# Fitting an antibody Fv to a Microvirga DUF6894 protein

A protein surface that mixes greasy side chains with acidic and polar ones poses an awkward chemical problem. Covering the hydrophobic groups also strips water from their neighbours, which then need new partners. Here an antibody Fv meets that problem on a DUF6894 domain-containing protein from Microvirga, and the sequence used may be a single domain of it.

Target sequence: MRYYFHLVSDQTQFLDHTGLDIPDLATAKDEVQNTLAQLRRTMDDVEDWAGWRLEVVSSEGSLLCSVSLMATVH

Starting Fv: VH: DVQLKQSGPGLVQPSQSLSITCTVSGFPYIQNVIHWVRQSPGKGLEWLGVIYSKGRTDYNAAFISRLTISKDNSKSQVFFKMNSLQANDTGIYYCGREVFLPSRLYWGQGTSVTVSS VL: DIQMTQTTSSLSASLGDRVTISCRASQDISYYLNWYQQKPDGTVKLLIYYTYNLESGVPSRFSGSGSGTDYSLTISNLEQEDIATYFCQQSNEDPDTFGGGTKLEIK

Backbone model:
């Protein structure tokens, strides 16, 4: 299955036009969580990401998952 | 396109310092995490350290006493300096930009370094 | 740290062959496996990321597979330009770690 990962805020968006082939949605959600954990470790100032979300979108354009970059994982 | 260009001398005398500049271009600005990796004959790829977007660094413990990584964000440049080079420091030194979603590296062209005996 | 093992250090094959290069992790890396090509001149390029995903501009004769601890890179219809050393790399946890590489030669 191909899933699209958009990085969005109220003012700005970075749309993923390529997508990522992932076995299933559960794995795609794990990718989101792992990416958020990595971003948090590498960010020096989490205020730079206030209001930003990572959105998982299907190949048909359906929003499947939306997670704030500032949210606590788990 | 993200591109990394490396500059620095290729031939170094023993006990001297190695300096390499990695110039990073492209979009997006939200991540400028730069790793340094070297490849030596017989040892394969060896992670040396990383510098994060705002300047925090982590080093391989074996190199921490003689390695400094720094950056100038206004010029999109990362600086690698390693002191007290010996013959076993001969190898190819790479900078690599880490990109997320998912995590992966885009490599500079490499700097071939020979420490003459 | 997660240990990455490529048990085949060098491999010879003929033009047009299908070649498979294996990579094993010391623990589950949940598809966080990248493949890099190092040309003889030292240039390193990303081929495949997240096990399956072909980097832009990489020929479709390259493909990746695997899960858990066992991963593979397959090159179909081998060409002269494929002479290189191939490295796997895990990005499941810090620090990133690399396989020892597999040098591919055309006989």

Residues are numbered sequentially along each chain, without an antibody numbering scheme. All structures and outcomes are computed, and none has been confirmed by experiment. Each round mutates the template, meaning the best design so far, and is judged against it.

## Round 1: heavy-chain Y52T

This mutation trades an aromatic ring in CDR-H2 for a small hydroxyl side chain. The starting Fv has no reliable placement on the target, so we cannot say what Y52 touches.

It seems that Y52T is inconsequential for predicted binding. The placement remains uncertain, and the template keeps its tyrosine.

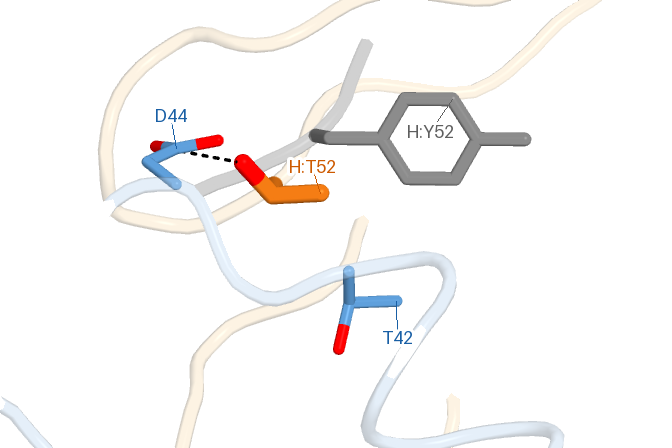
Heavy-chain Y52T is shown with target T42 and D44, the old side chain in gray, the new one in orange and the target residues in blue. These views use one predicted model apiece and draw its polar contacts as dashes; the text follows the consensus of the predictions, so the two can differ.

## Round 2: heavy-chain I30L, light-chain Y52N and N53Q

Heavy-chain I30L moves a branch point in CDR-H1, while in CDR-L2 the light-chain mutations replace a ring with an amide and lengthen the neighbouring amide. None of the old residues has assignable contacts.

With these mutations, the modelled association seems to hold at about the same level. There is still no trustworthy complex to interpret, and none is carried forward.

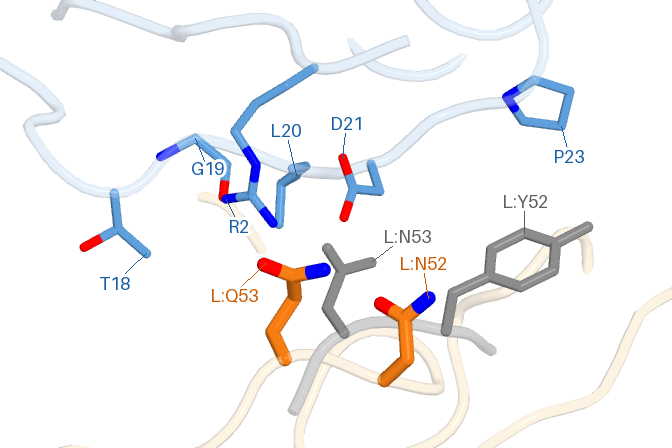
Light-chain N53Q and Y52N are shown with target R2, T18, G19, L20, D21 and P23.

## Round 3: light-chain N53F

The same CDR-L2 asparagine, its partners still unknown, now becomes a bulky, nonpolar phenylalanine.

Next to the template, the N53F variant is predicted to bind worse, so N53 stays. Glutamine passes in the round 2 combination, which may mean this position prefers a polar group, but there are no dependable contacts to explain the result.

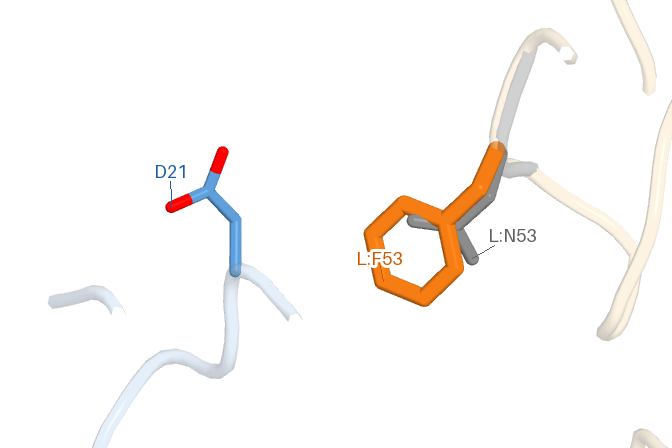
Light-chain N53F is shown with target D21, the old binder superposed on the new pose.

## Round 4: heavy-chain L101P

Proline replaces a CDR-H3 leucine whose contacts are likewise undefined.

L101P is predicted to strengthen binding, and it enters the template. The Fv now adopts a credible pose, with heavy-chain P101 resting against target F5, on a strand, and T35, on a helix. Leucine is hydrophobic too, so the gain plausibly comes from proline's compact shape or its restraint of the loop backbone.

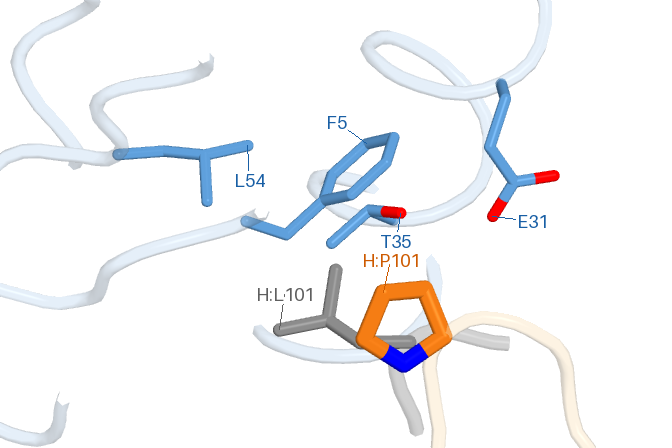
Heavy-chain L101P is shown with target F5, E31, T35 and L54.

## Round 5: light-chain Y50D

In CDR-L2, Y50 lies against target L20. The mutation substitutes a short carboxylate.

The prediction for Y50D is unfavorable, and Y50 stays. The variant no longer settles into a reliable pose. Aspartate probably cannot cover the leucine as a ring does, and it brings negative charge toward target D21 and E31.

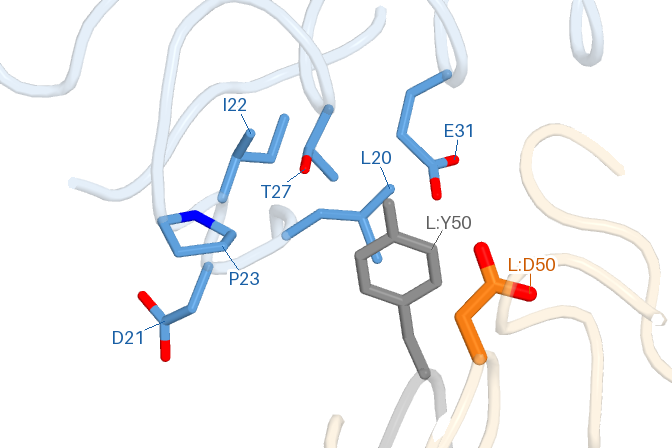
Light-chain Y50D is shown with target L20, D21, I22, P23, T27 and E31.

## Round 6: light-chain Y32E

Y32, in CDR-L1, packs against target E31 and N34 and hydrogen-bonds to both. Here it becomes glutamate.

In terms of predicted binding, Y32E is an improvement over the template and is carried forward. Light-chain E32 keeps the hydrogen bond to target N34 but sits near the like charge of target E31. Light-chain Y49 also loses its hydrogen bond to the backbone of target G19. These contacts do not explain the gain.

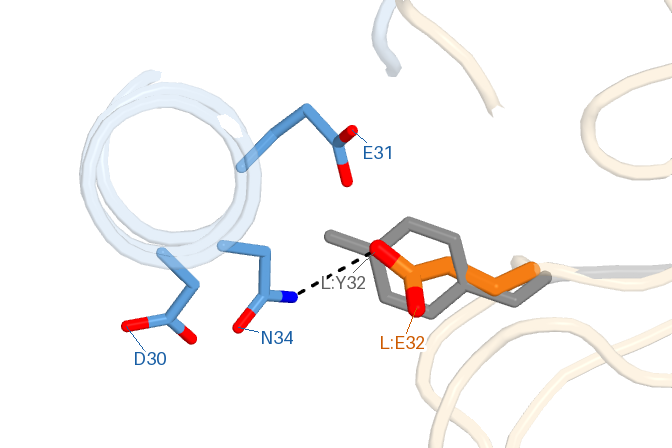
Light-chain Y32E is shown with target D30, E31 and N34.

## Round 7: heavy-chain E98G

E98, in CDR-H3, only grazes target Q38, and glycine removes its side chain altogether.

It seems that E98G makes little difference to computed binding, so the template is unchanged. The glycine has no persistent target contact, and heavy-chain F100 comes away from target T42. Neither lost contact appears to contribute much at this stage.

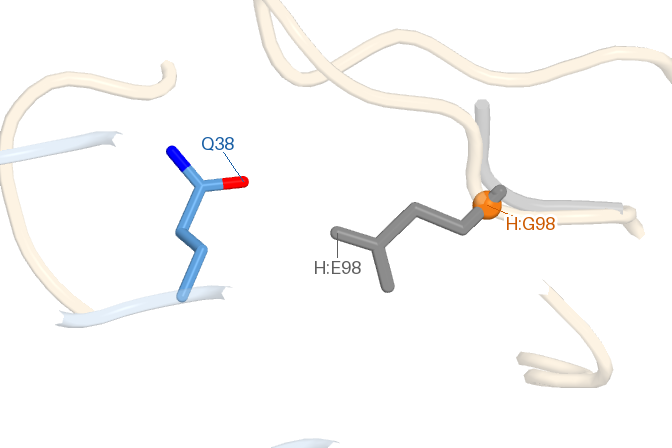
Heavy-chain E98G is shown with target Q38.

## Round 8: heavy-chain Q31N, S53R and P102A

Each heavy-chain loop receives a mutation. Beforehand, Q31 in CDR-H1 brushes target L39, S53 in CDR-H2 just reaches target D44, and P102 in CDR-H3 sits against target L20.

With these mutations, the modelled association seems to improve, and all three join the template. Heavy-chain R53 lies against target D48 and forms a salt bridge with it, whereas N31 has no stable partner and A102 only skims target L20. Heavy-chain R56 exchanges its salt bridge to target D44 for a backbone hydrogen bond, and heavy-chain F100 shifts from target Q38 and T42 onto F5 and L7.

Both the new charge pair and the more hydrophobic seat for the phenylalanine could help, but no single mutation can be credited.

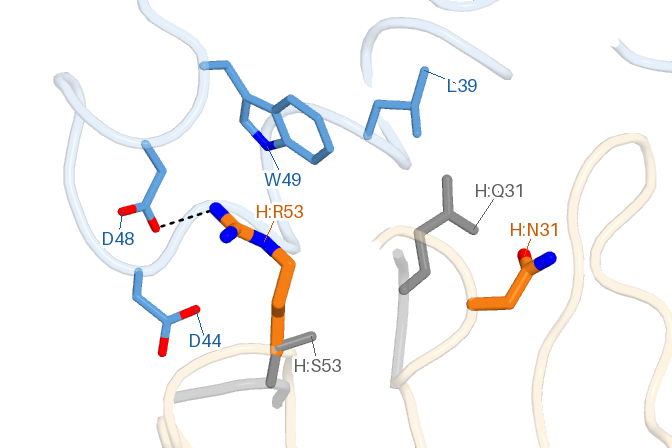
Heavy-chain S53R and Q31N are shown with target L39, D44, D48 and W49.

## Round 9: heavy-chain K54R

K54, in CDR-H2, packs against target D44 and D48, with a backbone hydrogen bond to the former and a salt bridge to the latter. Arginine keeps the charge but spreads it more widely.

The K54R variant is predicted to bind about as well as the template and is not adopted. Arginine reproduces the lysine's contacts, suggesting that either cation suits this acidic patch.

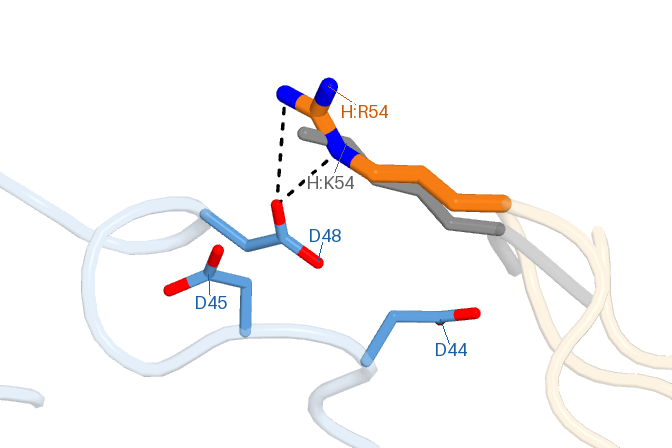
Heavy-chain K54R is shown with target D44, D45 and D48.

## Round 10: heavy-chain I30M

I30, in CDR-H1, leans on target F14 and W49. Methionine is longer, unbranched and more flexible.

I30M is predicted to leave binding essentially unchanged, and I30 stays. Methionine retains the contact with target F14 but not W49, so the tryptophan contact looks dispensable.

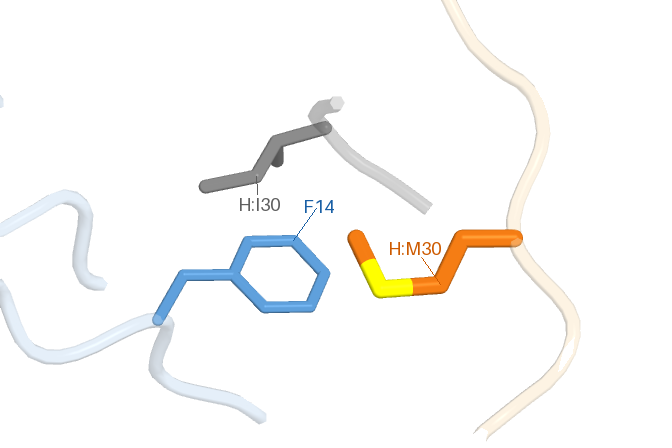
Heavy-chain I30M is shown with target F14, the old binder superposed on the new pose.

## Round 11: light-chain Y31Q

Y31, in CDR-L1, covers target P23 and T27. Glutamine puts a flexible amide in place of its ring.

The computed effect of Y31Q is unfavorable, and the tyrosine is retained. Glutamine makes only glancing contact with those residues, and new packing between light-chain D94 and target R41 does not compensate. The likely loss is the broad aromatic face, which generally pairs well with proline.

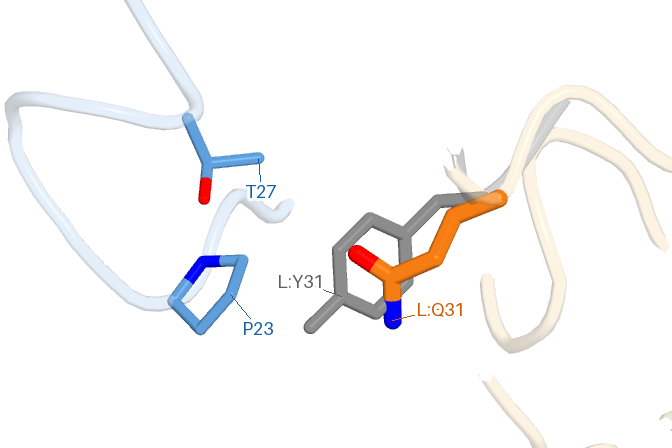
Light-chain Y31Q is shown with target P23 and T27.

## Round 12: heavy-chain I30V

This mutation trims a carbon from the isoleucine that touches target F14 and W49.

For predicted binding, I30V is neither a clear gain nor a clear loss, and the template stands. Valine has no lasting target contact. In the light chain, Y49 loses the template's hydrogen bond to the backbone of target G19, while D94 gains packing on target R41. Taken with I30M, this suggests that heavy-chain position 30 carries little of the interface.

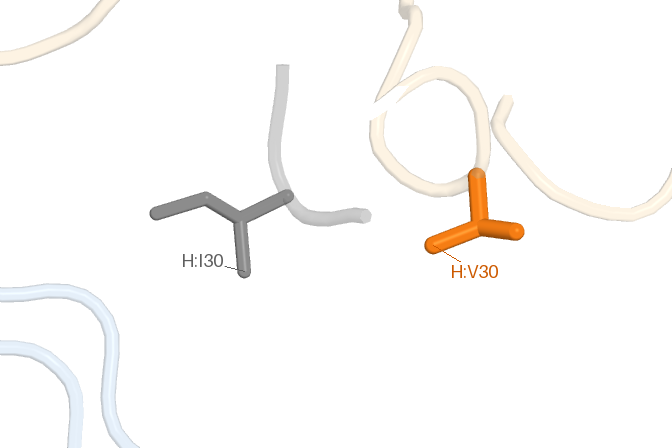
Heavy-chain I30V is shown with the old binder superposed on the new pose and no target residue near enough to draw.

## Round 13: heavy-chain G55L and R56M, light-chain Y52F

In CDR-H2, G55 and R56 hydrogen-bond through their backbones to target D44. R56 also packs against that aspartate and bonds to the backbone of target R41. Light-chain Y52 rests on target D21 and bonds to its backbone. All three replacements are more hydrophobic.

With this set, the modelled association seems to hold, and the template is unchanged. Heavy-chain L55 and M56 keep the backbone bonds to target D44, and M56 still packs there, though the bond to target R41 goes. Light-chain F52 contacts target P23 instead of D21, and light-chain D94 again meets target R41. The tolerance in CDR-H2 may reflect a grip made largely by main-chain atoms.

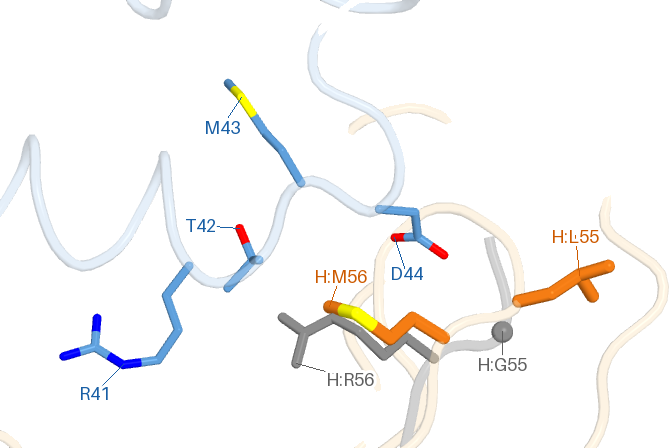
Heavy-chain R56M and G55L are shown with target R41, T42, M43 and D44.

## Round 14: light-chain Y52H

Histidine puts a smaller polar ring where Y52 packs against target D21 and bonds to its backbone.

The Y52H variant is expected to bind about equally well and is not kept. Histidine preserves the hydrogen bond without the packing, and light-chain D94 picks up target R41. Since phenylalanine gives up that bond in round 13 without an evident net cost, the position appears permissive.

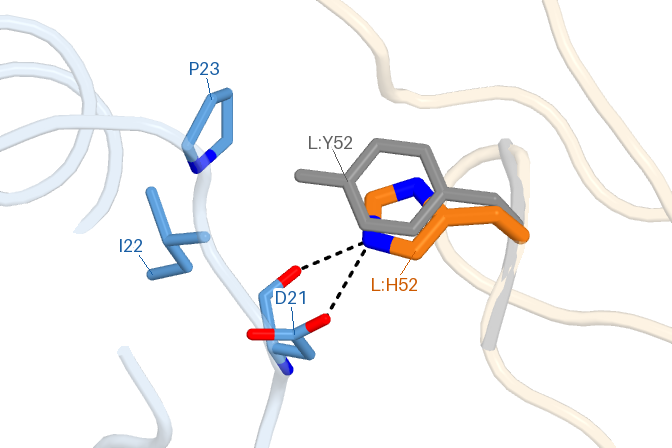
Light-chain Y52H is shown with target D21, I22 and P23.

## Round 15: heavy-chain Y52L, K54R and S103P

In CDR-H2, Y52 sits on target T42, while K54 engages target D44 and D48. In CDR-H3, S103 hydrogen-bonds to target Q38.

Together, the mutations are predicted to strengthen binding, and all are adopted. Heavy-chain L52 packs against target T42 and D44, R54 preserves the lysine's contacts, and P103 lies against target Q38. Heavy-chain R53 gains packing and a backbone-to-backbone hydrogen bond with target T42, and the heavy-chain V99 backbone bonds to target Q38. In exchange, heavy-chain R56, F100 and P101 lose contacts with target R41, F5 and D16, respectively.

K54R alone is neutral in round 9, so the gain probably involves Y52L, S103P or the combination, perhaps by seating both loop backbones better against the target helix.

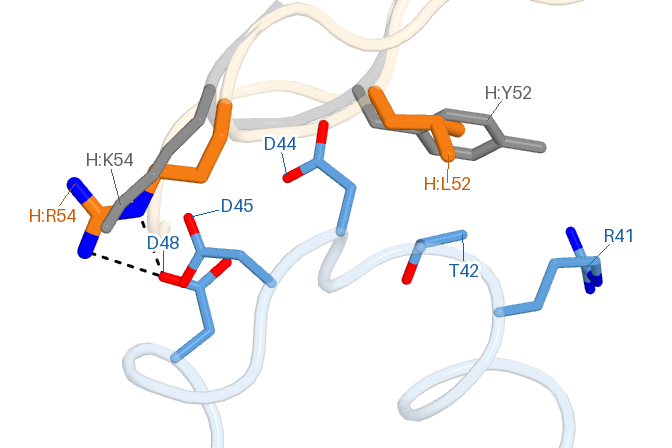
Heavy-chain K54R and Y52L are shown with target R41, T42, D44, D45 and D48.

## The resulting design and what the target wants

The round 15 design is the best overall. It is predicted to bind far better than the starting Fv, with a confidently modelled interface. It carries heavy-chain Q31N, Y52L, S53R, K54R, L101P, P102A and S103P, plus light-chain Y32E.

Final Fv: VH: DVQLKQSGPGLVQPSQSLSITCTVSGFPYINNVIHWVRQSPGKGLEWLGVILRRGRTDYNAAFISRLTISKDNSKSQVFFKMNSLQANDTGIYYCGREVFPAPRLYWGQGTSVTVSS VL: DIQMTQTTSSLSASLGDRVTISCRASQDISYELNWYQQKPDGTVKLLIYYTYNLESGVPSRFSGSGSGTDYSLTISNLEQEDIATYFCQQSNEDPDTFGGGTKLEIK

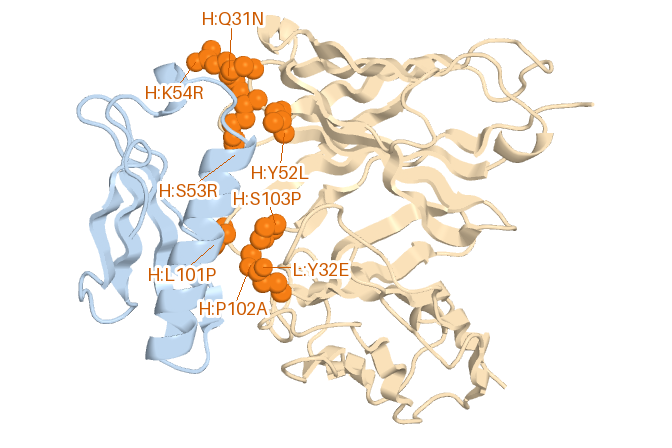
The whole final complex is shown with the target in pale blue, the binder in pale orange and the side chains that differ from the start as orange spheres.

The predictions favor a nonpolar, conformationally restrained CDR-H3, with heavy-chain F100, P101 and A102 covering target F5, L7, L20 and L39, and heavy-chain P103 against target Q38. Proline at 101 has the clearest support, because it helps on its own.

At target D44 and D48, they favor a CDR-H2 that offers backbone hydrogen bonds and positive charge, with either lysine or arginine at heavy-chain 54. Heavy-chain L52 and R53 both end up against target T42, though each is supported only as part of a combination.

On the light chain, the predictions favor aromatic rings at 31, over target P23 and T27, and at 50, over target L20 and I22. They also favor keeping the amide of light-chain N53, which bonds to the backbone of target D21 in the final model. Light-chain D94 supplies a salt bridge to target R41, and glutamate is preferred to tyrosine at light-chain 32 for reasons that remain unclear.

Heavy-chain 30, 55, 56 and 98 and light-chain 52 appear to tolerate the substitutions tried. What the predictions advise against is replacing light-chain Y31 or Y50 with smaller polar or acidic groups, or putting a bulky hydrophobe at light-chain 53.